# Mutating a minibinder against an ArsR family regulator

Let's begin with the surface our binder covers. It is largely helical, with leucines, alanines and aromatic rings bordered by charged side chains, and it belongs to an ArsR family transcriptional regulator from Phaeodactylibacter.

Here is the target, possibly one domain of the full protein: MHTWNTIKAVNTNKLDQAIDILETLQQPRSARILKYLKEHERGALLDLALCLRMATEELEQQLELLCQSRVISRHDDVYGCYYTLNAVRLKYAGKVARGLAAFYRE

And here is our starting minibinder, with three helices and 81 residues: QSKVEKYLEILDQAFVNLLDGNGNTPASKKIVEYFKEFKELNEEFIEAEEKGDEEKAEKVKKEMKEVFEKIMEEAKKLLAQ

Backbone model:
């Protein structure tokens, strides 16, 4: 019956996503960007570069990595581009980690 | 169940700590390595269960529990920083 195979596929995909998120969080400058976005709710590239004292090229590269892992989201409006934290994605990694504790009970 | 609840609290706090700038530490790197090891063992566990190889499934399950305990050990180190 399909239920057994569906459960296994979801668990494998969840582990892959959690690993991807955690690897992204290990990047040296990710913490500084995440802290800024946590404190200011959003950040445009130039504001982030000035506040964090990072070259814009270096910052753009790190922002792209964070977007690829969906830890942050890029938004466009009439005044330009800005970024926000993706709290749902960050909670997903924690949810996967909590699932490992359930497996330990067995 | 009390032991599991303690683990869940530690994991919740460790993940908050990662957002506060502790993602580039030896402990966080080891956590990722152990997640990868857990993933590989999980695939072996699923294969053993599908084949009905109960002896291997139980052995792999014990290894997965050991890897989870290593993850918890590193999470505690992360919180101590």
């Amino acid at each position: 019956m399909h239920t057994w195979n569906t459960i296994k596929a979801v668990n494998t995909n969840k582990l892959d996503q959690a690993i991807d998120i955690l690897e992204t969080l290990q990047q040296p400058r990710s913490a500084r960007i995440l802290k800024y976005l946590k404190e200011h709710e959003r950040g445009a590239l130039l504001d982030l570069a000035l506040c964090l004292r990072m070259a814009t090229e270096e910052l753009e590269q790190q922002l792209e990595l964070l977007c690829q892992s969906r830890v942050i989201s890029r938004h466009d409006d009439v005044y330009g581009c800005y970024y926000t934290l993706n709290a749902v994605r960050l909670k997903y990694a924690g949810k996967v980690a909590r699932g490992l504790a359930a497996f330990y009970r067995e | 169940q009390s032991k599991v609840e303690k683990y869940l609290e530690i994991l919740d706090q460790a993940f908050v700590n990662l957002l506060d700038g502790n993602g580039n530490t030896p402990a966080s790197k080891k956590i990722v390595e152990y997640f990868k090891e857990f993933k590989e063992l999980n695939e072996e566990f699923i294969e053993a269960e599908e084949k009905g190889d109960e002896e291997k499934a139980e052995k792999v399950k014990k290894e997965m529990k050991e890897v989870f305990e290593k993850i918890m050990e590193e999470a505690k180190k992360l919180l101590a920083q």

Nothing here is measured: every structure and every effect on binding is a prediction. In each round, a script mutates the best design so far, and we compare the result with that design. Mutations are always in the binder, and I'll say when a residue is the target's.

## p.Lys36Ala

The short version for p.Lys36Ala: worse predicted binding. Lys36, on helix 2, lies against target Ile19 and forms a salt bridge with target Glu23. Alanine only grazes Ile19 and has no charge, so lysine's reach and charge probably both help. We keep lysine.

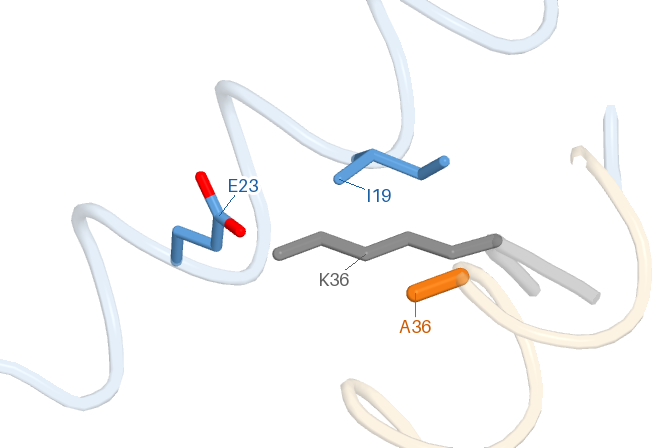
Here is p.Lys36Ala near target Ile19 and Glu23, with the old side chain gray, the new one orange and target residues blue. In every panel, a dashed line is a polar contact in that particular model; the description keeps to bonds found in a majority of the models.

## p.Val32Ile + p.Phe35Tyr + p.Phe38Tyr + p.Lys65Met

A quick pass on these four mutations: they seem to hurt predicted binding, so we drop them. On helix 2, Ile32 keeps valine's contacts. Tyr35 hydrogen-bonds to the backbone of target Ala93 but loses target Ala97 and Leu100, while Tyr38 loses target Phe103. Met65, on helix 3, picks up that ring. The new hydroxyls may suit this greasy surface poorly, though we can't isolate their effect.

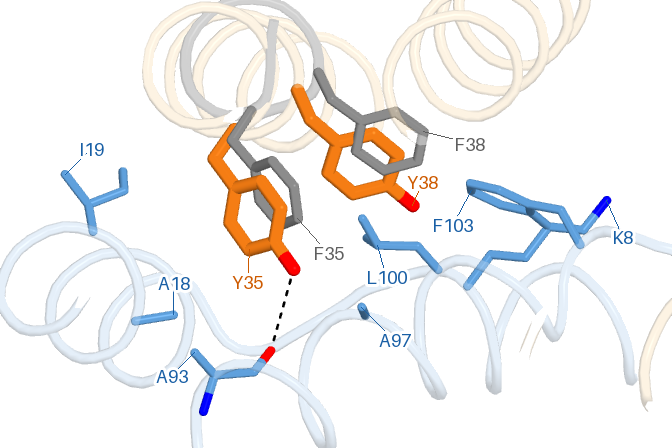
We see p.Phe35Tyr + p.Phe38Tyr with target Ile19, Ala93, Ala97, Leu100 and Phe103.

## p.Phe35His

Once p.Phe35His is introduced, the binder is predicted to become far weaker. Phe35 nestles among target Ile19, Leu22, Ala97 and Leu100; with histidine, the binder can't be placed reliably. A smaller, polar ring presumably makes a poor partner for those hydrocarbons. Phenylalanine stays.

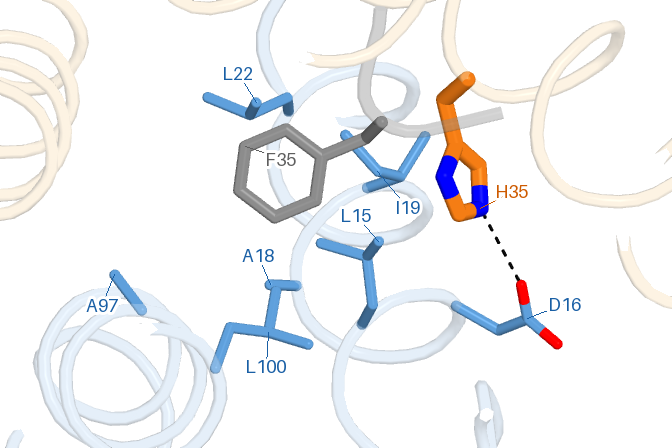
This is p.Phe35His among target Ile19, Leu22, Ala97 and Leu100.

## p.Ser28Gln

Following p.Ser28Gln, predicted binding is essentially unaltered. Ser28, on helix 2, makes a backbone hydrogen bond to target Gln26, whereas glutamine merely brushes target Leu25 and Gln26. Binder Phe15 also loses target Leu22. Neither loss appears costly here, but with nothing gained we keep serine.

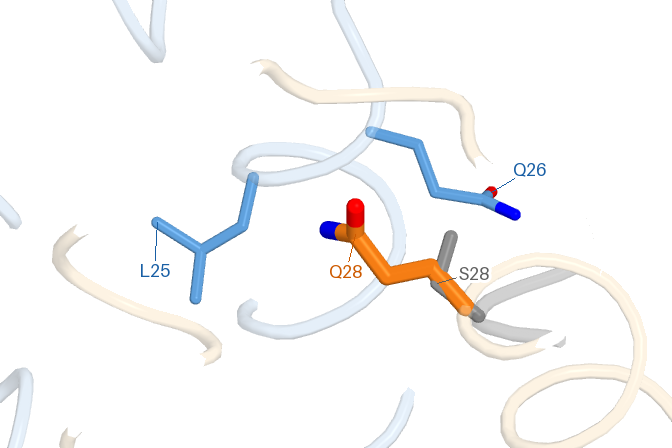
Here p.Ser28Gln appears beside target Leu25 and Gln26.

## p.Phe35Trp

The computed binding call for p.Phe35Trp is a large loss. Phenylalanine's hydrophobic contacts again give way to an uncertain placement. Tryptophan is probably too bulky, which together with histidine suggests a pocket selective for both size and chemistry. We discard it.

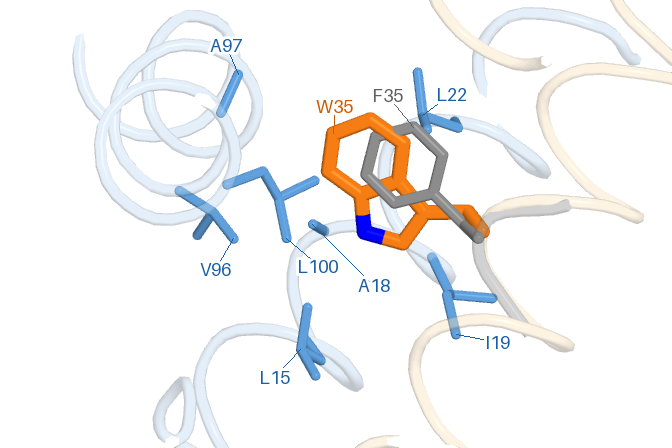
We see p.Phe35Trp with target Ile19, Leu22, Val96, Ala97 and Leu100.

## p.Glu49Gln

Against the best design so far, the p.Glu49Gln variant wins on predicted affinity, and we carry it forward. This helix 2 position is peripheral: glutamate skims target Trp4, and glutamine skims target Ile7. The mutation removes a negative charge, but these faint contacts don't explain the gain.

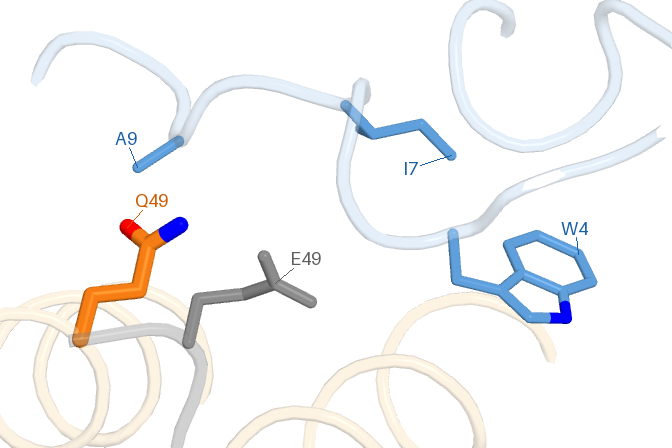
This is p.Glu49Gln near target Trp4, Ile7 and Ala9.

## p.Leu18Asp + p.Asn24Ser

In short, p.Leu18Asp + p.Asn24Ser is predicted to bind worse. Leu18, on helix 1, lightly meets target Leu22 and Leu25, while aspartate makes no lasting contact. In the following loop, Asn24 rests against target Pro28, but serine only grazes target Gln26. Either retreat could be responsible, and we keep neither mutation.

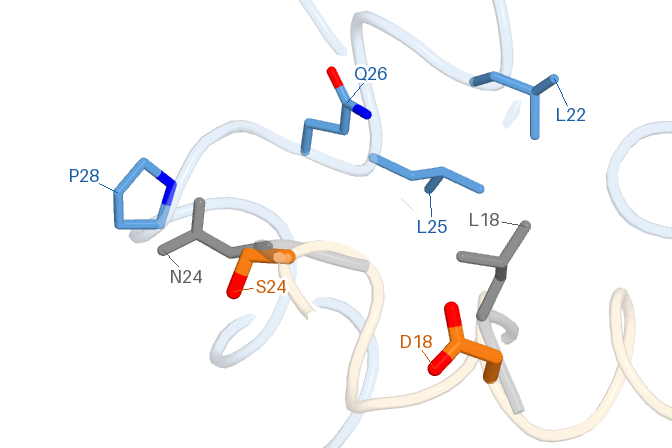
Here is p.Leu18Asp + p.Asn24Ser with target Leu22, Leu25, Gln26 and Pro28.

## p.Leu11Gln + p.Val32Ala + p.Lys65Glu + p.Phe68Glu

At a glance, this set seems to hurt predicted binding badly. Gln11, on helix 1, still meets target Ala97, but Ala32 loses target Glu23. On helix 3, Glu65 loses target Trp4, and Glu68 loses target Ala101 while staying against target Leu100 and Tyr104. Putting a charge where a ring covered nonpolar surface is a plausible cost, among several. All four are dropped.

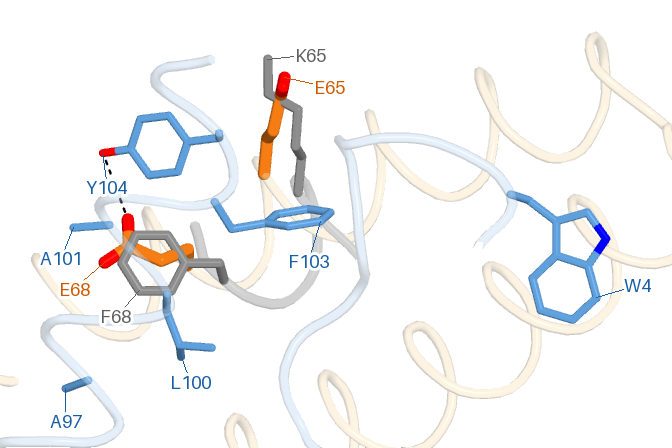
We see p.Lys65Glu + p.Phe68Glu with target Trp4, Leu100, Ala101 and Tyr104.

## p.Val4Leu + p.Leu19Ile

With p.Val4Leu + p.Leu19Ile in place, we have a binder predicted to be tighter, and both mutations stay. They lie toward opposite ends of helix 1. Leu4 trades target Tyr104 for target Ala101 and Arg105, while Ile19 keeps target Leu90 and adds target Lys91. Reshaping these hydrophobic side chains may improve the fit, though the credit belongs to the pair.

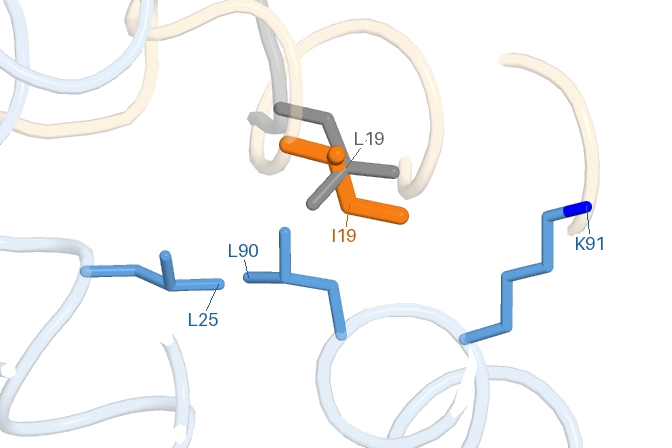
This is p.Leu19Ile beside target Leu25, Leu90 and Lys91.

## p.Leu11Val + p.Lys29Met + p.Phe35Val + p.Asn42Ala

After these mutations, modelled binding is sharply reduced. Val11 loses target Ala97, and Met29 on helix 2, like lysine, hardly reaches target Gln26. Val35 gives up phenylalanine's pocket contacts, just brushing target Leu15 and Ile19. Further along helix 2, Ala42 can't make asparagine's hydrogen bond to the backbone of target Val10. The smaller side chains probably leave gaps, and we pass.

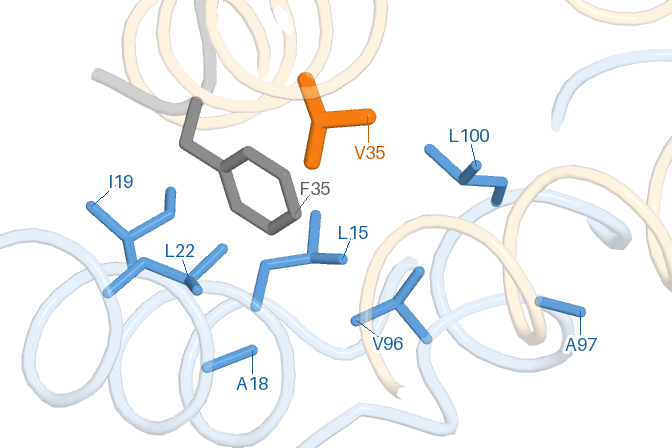
Here is p.Phe35Val among target Leu15, Ile19, Leu22, Ala97 and Leu100.

## p.Leu8Glu + p.Ile19Gly + p.Asn24Ser + p.Phe38Lys

The predicted verdict on this combination is a large loss, so it goes too. Glu8 on helix 1 still touches target Arg98, and Ser24 still touches target Pro28. Gly19, however, has no side chain to press against target Leu90 and Lys91. Lys38 keeps target Leu100 but loses target Val10, Leu15 and Phe103. Lost hydrophobic cover is a likely cause, and glycine may also loosen the helix.

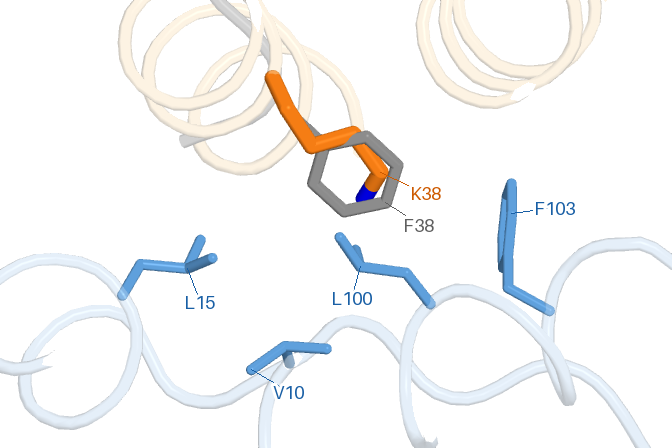
We see p.Phe38Lys with target Val10, Leu15, Leu100 and Phe103.

## p.Phe15Trp + p.Val32Met + p.Phe35Asp + p.Glu43Asp

Compared with the best design so far, this variant loses heavily on predicted affinity. Beforehand, Phe15 on helix 1 fits against target Leu22, Ala93, Gly94 and Ala97, Val32 and Phe35 also meet Leu22, and Glu43 on helix 2 skims target Thr12. Afterward, no binding arrangement is trustworthy. Extra bulk at 15 or a buried charge at 35 could do that, but we can't separate the four, and none stays.

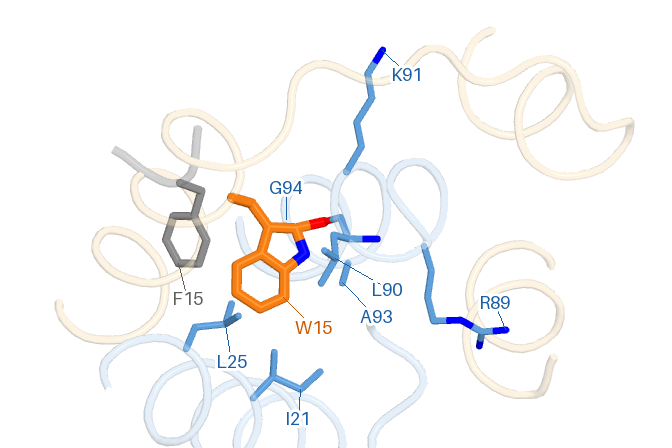
This is p.Phe15Trp near target Leu25, Leu90, Ala93 and Gly94.

## p.Leu18Met

The brief answer for p.Leu18Met: likely no change in predicted binding. Flexible methionine settles against target Leu22, which leucine only grazes, and binder Leu4 and Lys36 gain contacts with target Tyr104 and Glu23, respectively. So added contact needn't mean a better prediction. We keep leucine.

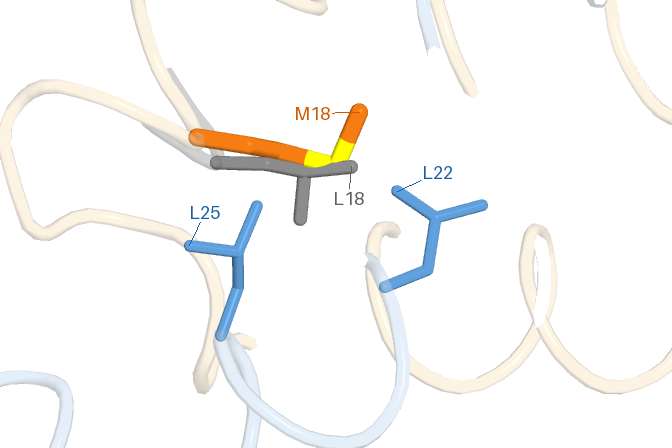
Here is p.Leu18Met beside target Leu22 and Leu25.

## p.Leu18Met + p.Phe38Leu + p.Lys61Arg + p.Leu79Ala

On a quick look, this set seems to help predicted binding, and all four go forward. Met18 again meets target Leu22, though alone it made no clear difference. Leu38 gives up phenylalanine's broad contacts, only skimming target Leu15 and Leu100. On helix 3, Arg61 leaves target Phe103 and Glu106 and approaches the like charge of target Lys8, while position 79 has no lasting target contact before or after.

Those contacts don't explain a gain, but neighboring ones might. Binder Phe35 now reaches target Leu15, Asn42 hydrogen-bonds to target Thr12, and Asn24 hydrogen-bonds to the backbone of target Gln26.

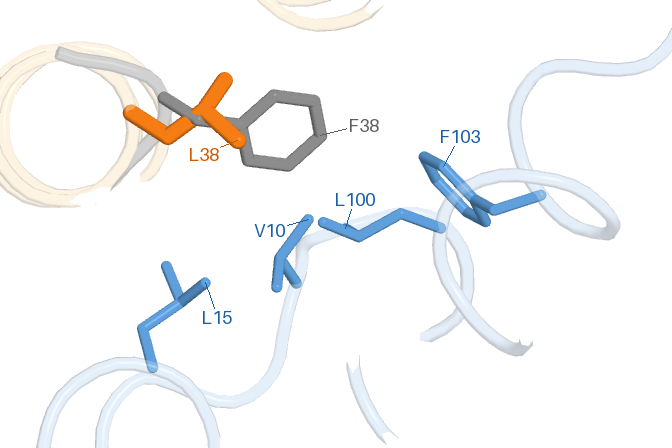
We see p.Phe38Leu with target Val10, Leu15, Leu100 and Phe103.

## p.Asp20Ser + p.Leu38Lys

Introduce p.Asp20Ser + p.Leu38Lys, and the binder is expected to become much weaker. Asp20, on helix 1, forms a salt bridge with the target's Lys38, which serine can't preserve. The binder's new Lys38 lies against target Leu15, Leu100 and Tyr104, making more contact than leucine but bringing charge to a largely nonpolar patch. Binder Phe35 also loses target Leu15 and Leu100. Either mutation could be costly, and we drop both.

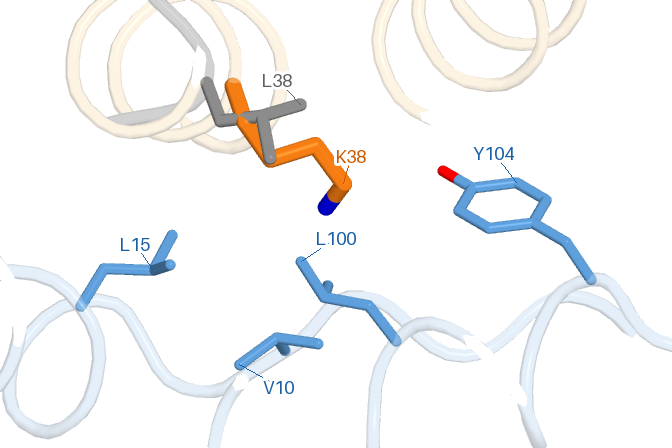
This is p.Leu38Lys among target Val10, Leu15, Leu100 and Tyr104.

## p.Lys29Leu + p.Val32Thr + p.Phe35Gln + p.Asn42Ser

Following these helix 2 mutations, predicted binding falls steeply. Leu29 now leans on target Gln26, and Thr32 trades target Leu22 for a hydrogen bond to that glutamine. But Gln35 keeps only target Ile19, Ser42 loses the hydrogen bonds to target Val10 and Thr12, and the binder shifts. Gains at the rim apparently can't offset these losses, so we move on without them.

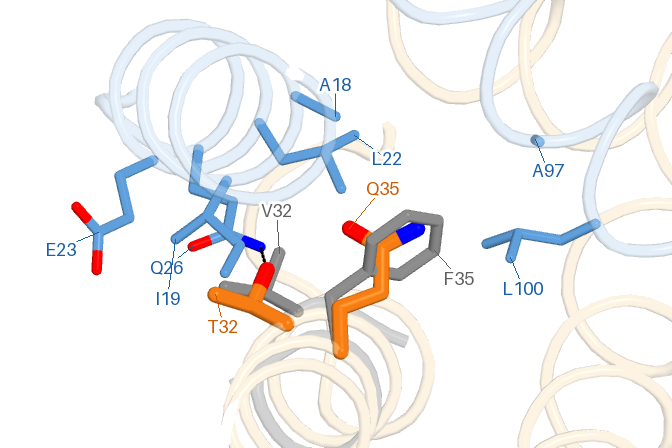
Here is p.Val32Thr + p.Phe35Gln with target Ile19, Leu22, Gln26 and Leu100.

## p.Phe35Leu + p.Phe45Val

The modelled call for p.Phe35Leu + p.Phe45Val is a loss. Val45, on helix 2, still meets target Ala9. Leu35 retains target Ile19 but loses target Leu15, Ala18, Leu22 and Leu100. Although two things change, this suggests that being hydrophobic isn't enough at 35. Both phenylalanines stay.

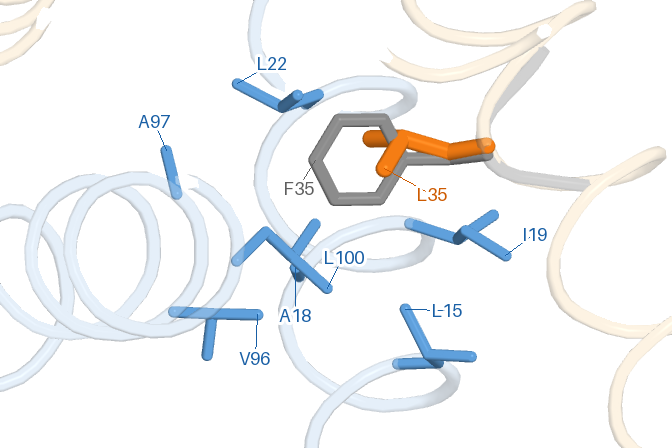
We see p.Phe35Leu among target Leu15, Ala18, Ile19, Leu22 and Leu100.

## p.Gly23Phe + p.Lys65Ala

Set against the best design so far, p.Gly23Phe + p.Lys65Ala loses on predicted affinity. In the loop, Phe23 lies against target Leu25 and Gln26, which glycine only grazes, and makes a backbone hydrogen bond to Gln26. Binder Asn24 loses its own bond there, though, and Ala65 scarcely reaches target Tyr104, where lysine rested. The loop may need glycine's flexibility, or lysine's contact may be missed. We keep neither mutation.

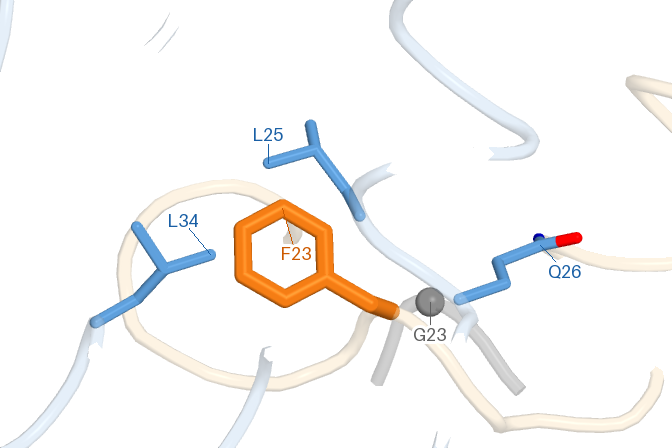
This is p.Gly23Phe near target Leu25, Gln26 and Leu34.

## What this target wants from a binder

Our best design overall carries p.Val4Leu + p.Leu18Met + p.Leu19Ile + p.Phe38Leu + p.Glu49Gln + p.Lys61Arg + p.Leu79Ala. It is predicted to bind far better than the start, with a confidently modelled interface.

Here is its sequence: QSKLEKYLEILDQAFVNMIDGNGNTPASKKIVEYFKELKELNEEFIEAQEKGDEEKAEKVRKEMKEVFEKIMEEAKKLAAQ

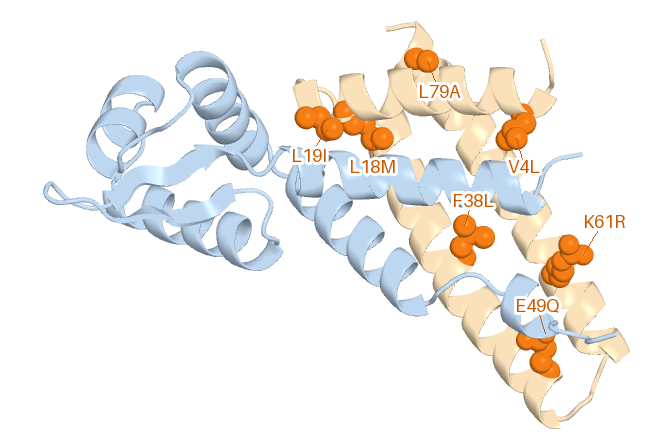
The whole final complex shows the target in pale blue, the binder in pale orange and the side chains that differ from the start as orange spheres.

So what do the predictions favor? Above all, phenylalanine at binder position 35, against target Leu15, Ala18, Ile19, Leu22 and Leu100. Histidine and tryptophan each do great harm alone, and every combination that replaces this ring fares worse. Binder Phe15 and Phe68 extend the hydrophobic cover over the target helix running through Ala93 and Tyr104, supported by Leu4, Leu11 and Ile19, although none of these is tested alone.

Around that core, the predictions favor binder Lys36 paired with target Glu23, and glutamine over glutamate at 49. With less direct evidence, they support keeping binder Asp20 opposite target Lys38, and Asn42 hydrogen-bonded to target Val10 and Thr12. The best design also retains salt bridges from binder Asp12 and Lys39 to target Arg98 and Asp16, respectively. Position 38 accepts phenylalanine or leucine, while both variants with lysine there fare far worse.

Finally, the predictions argue against putting charge on the hydrophobic face, resizing the ring at 35, or giving up core packing for extra contacts at the rim.